The target was a histidine kinase from Bradyrhizobium, possibly just one domain of it. The site was a patch of strands and adjoining loops that mixed aromatic, polar and charged side chains.

Target sequence: MNINPASRIIAELRPKYEIKIDLDERCFLFPAGKSVSQLLLLSDGHTILIDAVYPFNQARTPPRLAALDLDDAREFGRRLVEAVHTARTQLVGTNGIRISINVIANGYHLQFGDMNAATELFLGTGCIWRVCQGLLRIVDLIAPIESN

Starting antibody Fv: VH: EVQLQESGPSLVKPSQTLSLTCSVTGDSDSKGGMSWIRKFPGNKLEYMGYILDERDIFYHPSLKSRISITRDTSKNQHYLQLSSVTTEDTATYYCANKFLDYWGEGTLVTVSA VL: DIVLTQSPATLSVTPGDSVSLSCRASQSYNNPVHWYQQKSHESPRLLIKYALLDLSGIPSRFSGSGSGTDFTLSINSVETEDFGMYFCQQNSVNPTTFGGGTKLEIK

Predicted starting complex, target first:
């Protein structure tokens, strides 16, 4: 199925939570092949935004990769673990923004949104666990597991 | 927007070392990894290996004893060296990004006495 | 190594025909293949990512299907610009491998 790329305006939010995920030099955005130094997770408690951050001295606005609700963010974290464990492509989301996690030699190739217009993020094997940790942490900040 | 261009000699004598350069231009910082592929006469493609960084280099097992893939990120260049060539190494050589989305134009290298 | 076997080796067609090109993996590794077109004197061009996904700028007459070990590239109503070589490729297991290719030629 081809999903036409569409201009969309990701809703502005006032963040209550922020997680910075430091990435190493093995993480890139495509098609340009530009290095990504961090992922920035921002949330108002309902929506989690995922922004890429370019290395120091970049003039460009960082790209927004995704806007997830809490259920999709949990699924994303779970599917990252499954991709590592099974070495099989994982898909996230059924009705909203979709993420594909493709397992390739020496890393992971993530596609966000419409496959024909999606921004693609390569994560080296060392980066994947940092992303998993960041996702679990922001989900826990928003909706902590009940403790009695 | 990213462009890849192979360069180097088009004729190499047997037993010599084939040396090629891949130059990266456009909207890329050359840190995204690079693959080398060759196409033999008869249209067979062979993946030769990649470099992601100096700690993560892969060589095809059949070439491991003769191949070296390196880079100079300050020059936005990647390099292929293949030692002890024979006429069976005659092929068109391509560089491409790690995912094989973008390919260079290719350069024909003939190994002949 | 994962061996990708493409068939047929050569496919002779008239413009307007619809065709299917086969790629079979020697074992299931539960990940998709990719498809490339290479015309004379050109570099390979990615047509289909991950067995199924169409790419921007690729004509809609190209489509991919399949899973497991059997994958297919379909071309509806072949045009004269489509003649050339077609390769499948996997990059999930080192070494990256290509199929032997199918030559699509004018009848």
């Amino acid at each position: 199925m081809n999903i036409n790329p569409a201009s969309r305006i990701i809703a502005e939010l006032r963040p209550k939570y922020e997680i910075k995920i430091d990435l190493d030099e093995r993480c890139f955005l495509f098609p340009a092949g530009k290095s990504v130094s961090q992922l920035l997770l921002l949330s108002d408690g309902h929506t989690i935004l995922i922004d890429a951050v370019y290395p120091f001295n970049q003039a460009r606005t960082p790209p927004r990769l995704a806007a997830l609700d809490l259920d999709d963010a949990r699924e994303f974290g779970r599917r990252l673990v499954e991709a590592v464990h099974t070495a099989r492509t994982q898909l996230v989301g059924t009705n909203g923004i979709r993420i594909s996690i493709n397992v390739i030699a020496n890393g992971y190739h993530l596609q966000f949104g419409d496959m024909n217009a999606a921004t693609e993020l390569f994560l080296g094997t060392g980066c994947i666990w940092r992303v998993c940790q960041g996702l679990l942490r922001i989900v826990d900040l928003i909706a902590p597991i009940e403790s009695n | 927007e990213v462009q890849l261009q192979e360069s180097g000699p088009s004729l190499v004598k047997p037993s010599q070392t084939l040396s090629l350069t891949c130059s990266v231009t456009g909207d890329s910082d050359s840190k995204g990894g690079m693959s080398w592929i060759r196409k033999f006469p008869g249209n067979k493609l062979e993946y030769m290996g990649y470099i992601l960084d100096e700690r993560d280099i892969f060589y095809h097992p059949s070439l491991k004893s003769r191949i070296s893939i390196t880079r100079d990120t300050s020059k936005n260049q990647h390099y292929l060296q293949l030692s002890s060539v024979t006429t069976e190494d005659t092929a068109t050589y391509y560089c491409a990004n790690k995912f094989l989305d973008y390919w260079g134009e290719g350069t024909l290298v003939t190994v002949s006495a | 190594d994962i061996v990708l076997t493409q068939s047929p080796a050569t496919l002779s067609v008239t413009p307007g025909d619809s065709v299917s090109l086969s790629c079979r993996a020697s074992q299931s590794y539960n990940n998709p293949v990719h498809w490339y077109q290479q015309k004379s004197h050109e570099s390979p061009r990615l047509l289909i990512k991950y067995a199924l996904l169409d790419l921007s700028g690729i004509p809609s007459r190209f489509s991919g299907s399949g899973s497991g070990t059997d994958f297919t590239l379909s071309i509806n109503s072949v045009e004269t610009e489509d003649f050339g070589m077609y390769f499948c490729q996997q990059n999930s297991v080192n070494p990256t491998t290509f199929g032997g290719g199918t030559k699509l030629e004018i009848k």

All structures and outcomes here were computed, and none was tested experimentally. Numbering is sequential along each chain. Antibody residues are marked heavy or light, and the rest are the target's. Each design was built on the best so far, the template.

With M to Y at heavy position 34, predicted binding fell sharply. The methionine had no stable target contact, so the bulky ring may have disturbed the antibody's own packing.

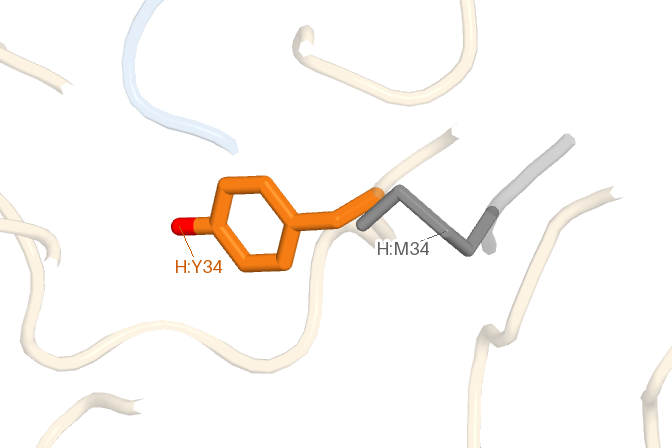
M to Y at heavy position 34, with no target residue near enough to draw (close-ups show old side chains gray, new ones orange and target residues blue). Dashes in these pictures mark polar contacts in a single prediction; the description keeps to bonds found in a majority of the models.

After F to L at heavy position 99, modelled engagement was about unchanged, and the template stayed. The phenylalanine had rested against F30, I104, H109 and F122. Leucine kept only F30 and H109, and heavy L52 lost F28, so the full ring seemed dispensable.

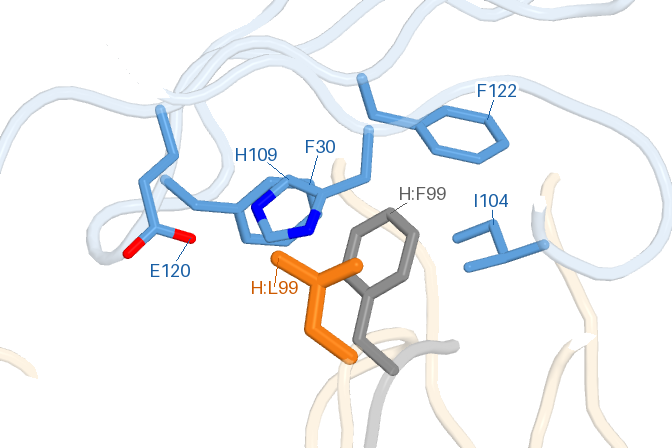
F to L at heavy position 99, with target F30, I104, H109 and F122.

The design with K to S at heavy position 31 was predicted to associate less readily than the template. The lysine had only grazed F28 and S35, and the variant could not be placed reliably, leaving the loss unexplained.

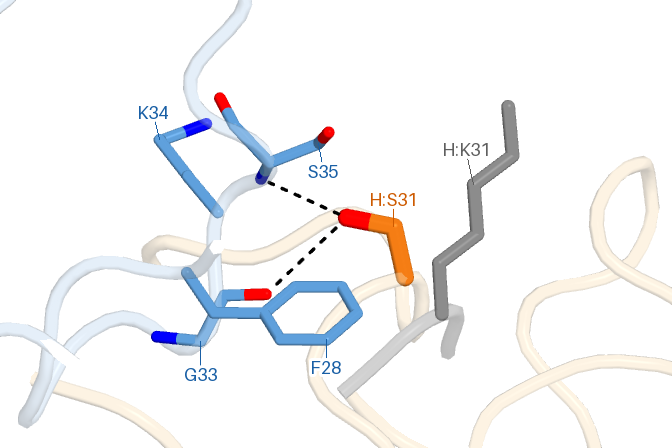
K to S at heavy position 31, near target F28, G33, K34 and S35.

Swapping Y to T at heavy position 50 greatly reduced expected binding. The tyrosine had merely brushed N106, so its ring may have mattered more for shaping the antibody's binding surface.

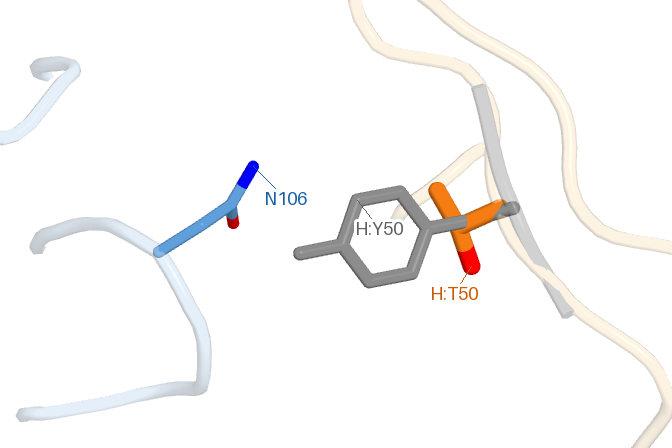
Y to T at heavy position 50, overlaid on the template's pose beside target N106.

With Y to L at heavy position 50, computed engagement dropped steeply. As with threonine, no dependable complex emerged, suggesting that hydrophobicity alone could not replace the tyrosine.

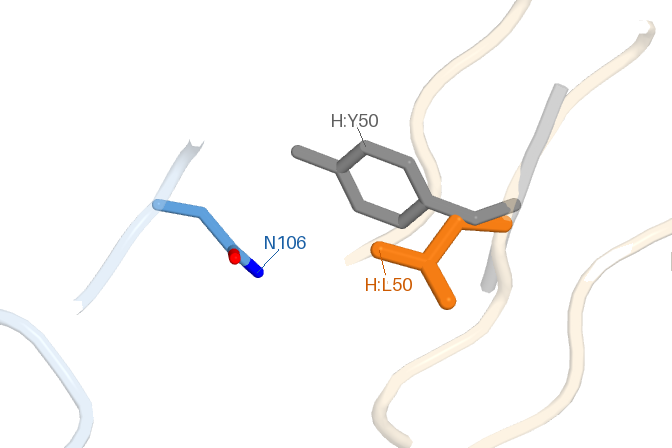
Y to L at heavy position 50, overlaid on the template's pose beside target N106.

The design carrying N to I at heavy position 97 was predicted to associate far less readily. The asparagine's faint contact with F30 hardly explained this; perhaps a branched, nonpolar residue distorted CDR-H3.

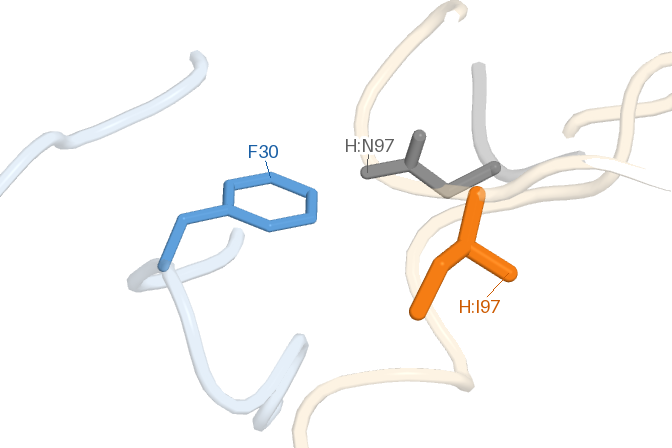
N to I at heavy position 97, overlaid on the template's pose near target F30.

With G to P at heavy position 33, K to L at heavy position 98 and L to Q at light position 53, predicted binding improved, making this the template. Heavy P33 lay against F28 and F30, where glycine had made no lasting contact. Heavy L98 traded the lysine's hydrogen bond to N106 for packing against F30 and F122. Light Q53 lost the leucine's marginal contacts with Q111 and M115. Elsewhere, light Y50 gained I104 and heavy D56 lost its bond to N106. Covering the target's phenylalanines with nonpolar side chains plausibly helped, though no swap was tested alone.

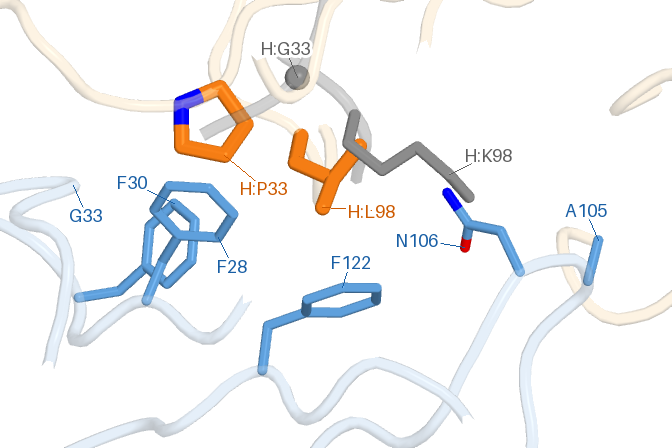
G to P at heavy position 33 and K to L at heavy position 98, with target F28, F30, N106 and F122.

After F to Y at heavy position 99, modelled engagement weakened drastically, with no trustworthy placement on the target. The ring had sat among F30, I104, H109 and F122, where an added hydroxyl probably lacked room or a bonding partner.

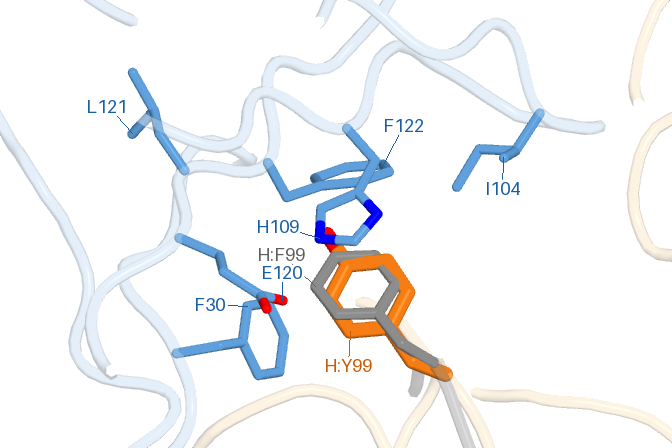
F to Y at heavy position 99, among target F30, I104, H109 and F122.

On this template, F to L at heavy position 99 was predicted to make association more favorable, and it was carried forward. Leucine again kept F30 and H109 while giving up I104 and F122. The same swap had been neutral earlier; possibly the smaller residue fitted better once heavy P33 and heavy L98 covered the target's rings.

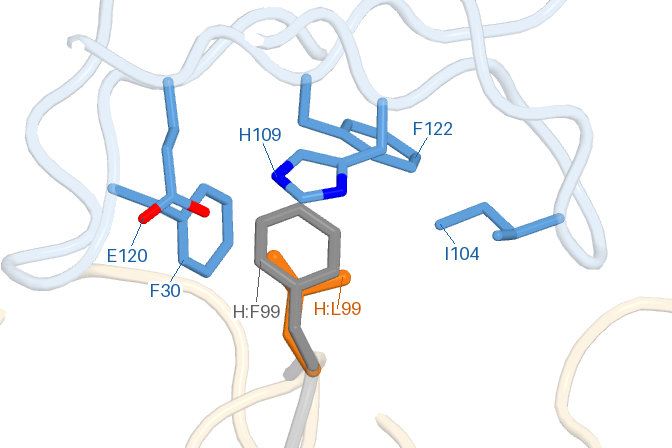
F to L at heavy position 99, among target F30, I104, H109 and F122.

With K to Q at heavy position 31, N to Q at light position 31 and L to P at light position 55, expected binding declined. Heavy 31 still skimmed G33, and light 55 stayed out of steady contact. Light Q31 kept a hydrogen bond to T89 but exchanged bonds to the A87 and T89 backbone for contacts with N102 and V103. Light S92 lost its bond to V103, while light N30 gained A87 and heavy N97 gained F30. These mixed changes identified no single culprit.

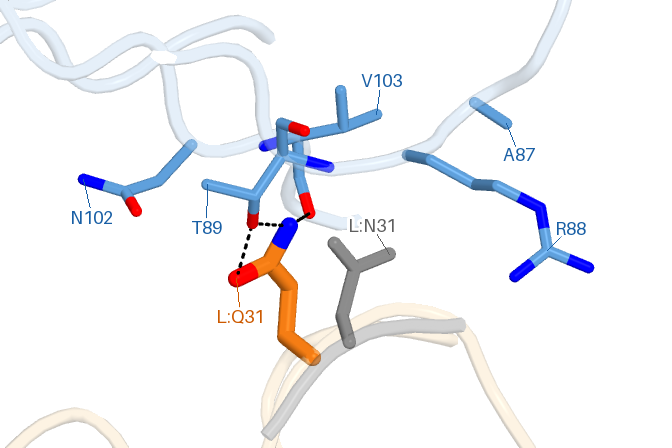
N to Q at light position 31, with target A87, T89, N102 and V103.

Following Y to N at light position 50, computed engagement fell a long way. The tyrosine had spanned N102, I104, H109 and Q111, hydrogen bonding to H109. Asparagine reached only N102, and new packing by heavy N97 and light K49 apparently could not compensate.

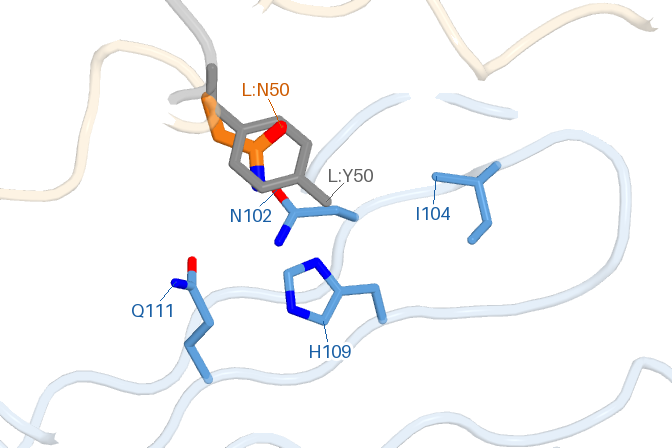
Y to N at light position 50, with target N102, I104, H109 and Q111.

The design combining R to G at heavy position 55, N to D at heavy position 97 and K to I at light position 49 was predicted to associate much less readily. No reliable complex emerged. Losing light K49's salt bridge to E120, or placing a charge near F30 and P31, may have outweighed any relief of repulsion between heavy R55 and target R26.

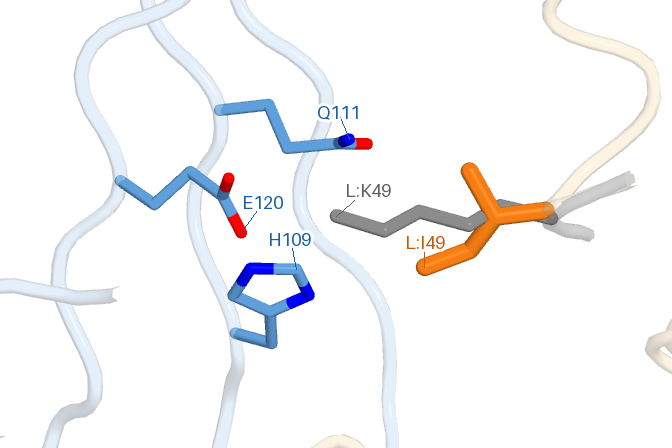
K to I at light position 49, overlaid on the template's pose near target H109, Q111 and E120.

With L to I at heavy position 99, K to L at light position 49 and Q to W at light position 53, predicted binding decreased. Heavy I99 retained F30 and H109. Light L49 replaced the E120 salt bridge with packing against H109 and Q111. Light W53 met I97 and I99, abandoning the glutamine's contacts in this template with Q111 and M115, and light Y50 lost Q111. Lost polar pairing was a plausible cause, but was not isolated.

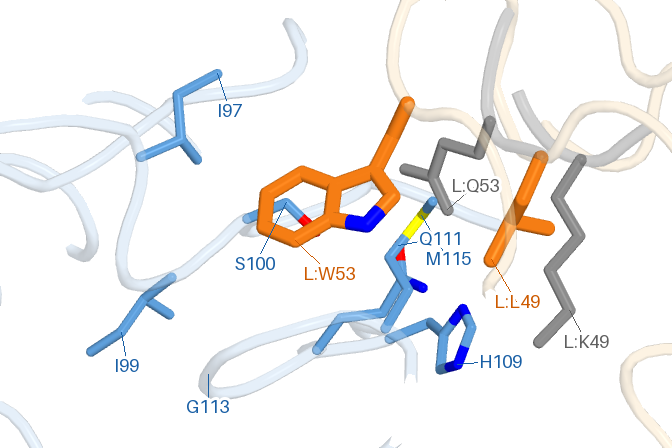
K to L at light position 49 and Q to W at light position 53, with target I97, I99, H109, Q111 and M115.

After P to N at light position 32, modelled engagement strengthened, and the swap was kept. Proline had scarcely reached T89, whereas asparagine hydrogen bonded to the V103 backbone, likely helped by having donors that proline lacks. Heavy N97 and light N30 gained bonds to the P31 and A87 backbone, respectively, and heavy L98 reached N106. Meanwhile, heavy Y50 lost a bond to N106, light N31 lost one to A87, and heavy D56 stopped packing against R26.

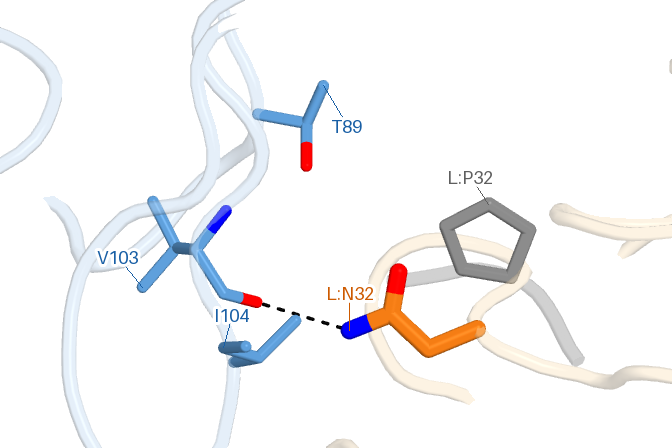
P to N at light position 32, with target T89, V103 and I104.

That design was the best overall, with a confidently modelled interface and far better predicted binding than the start. It carried G to P at heavy position 33, K to L at heavy 98, F to L at heavy 99, P to N at light 32 and L to Q at light 53.

Final sequence: VH: EVQLQESGPSLVKPSQTLSLTCSVTGDSDSKGPMSWIRKFPGNKLEYMGYILDERDIFYHPSLKSRISITRDTSKNQHYLQLSSVTTEDTATYYCANLLLDYWGEGTLVTVSA VL: DIVLTQSPATLSVTPGDSVSLSCRASQSYNNNVHWYQQKSHESPRLLIKYALQDLSGIPSRFSGSGSGTDFTLSINSVETEDFGMYFCQQNSVNPTTFGGGTKLEIK

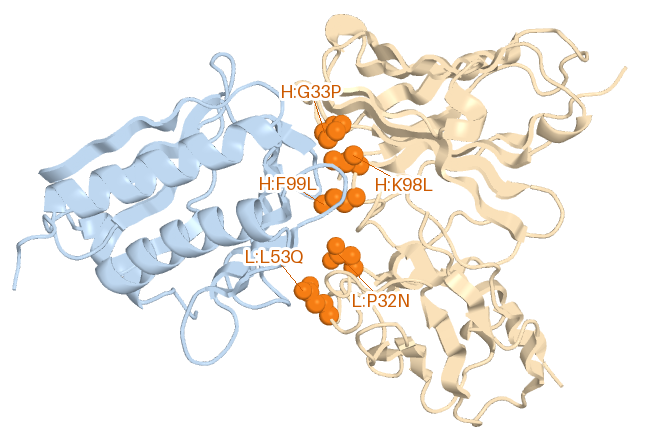
The final complex, with the target pale blue, the antibody pale orange and side chains changed from the start as orange spheres.

For this target, the predictions favored compact nonpolar side chains over F28, F30 and F122: proline at heavy 33 and leucines at heavy 98 and 99. They also favored tyrosine at light 50 across N102, I104, H109 and Q111, asparagine at light 32 to bond with the V103 backbone and, less certainly, lysine at light 49 opposite E120. They argued against tyrosine at heavy 99, a short side chain at light 50, and treating heavy K31, M34, Y50 or N97 as free to change just because they initially made little contact.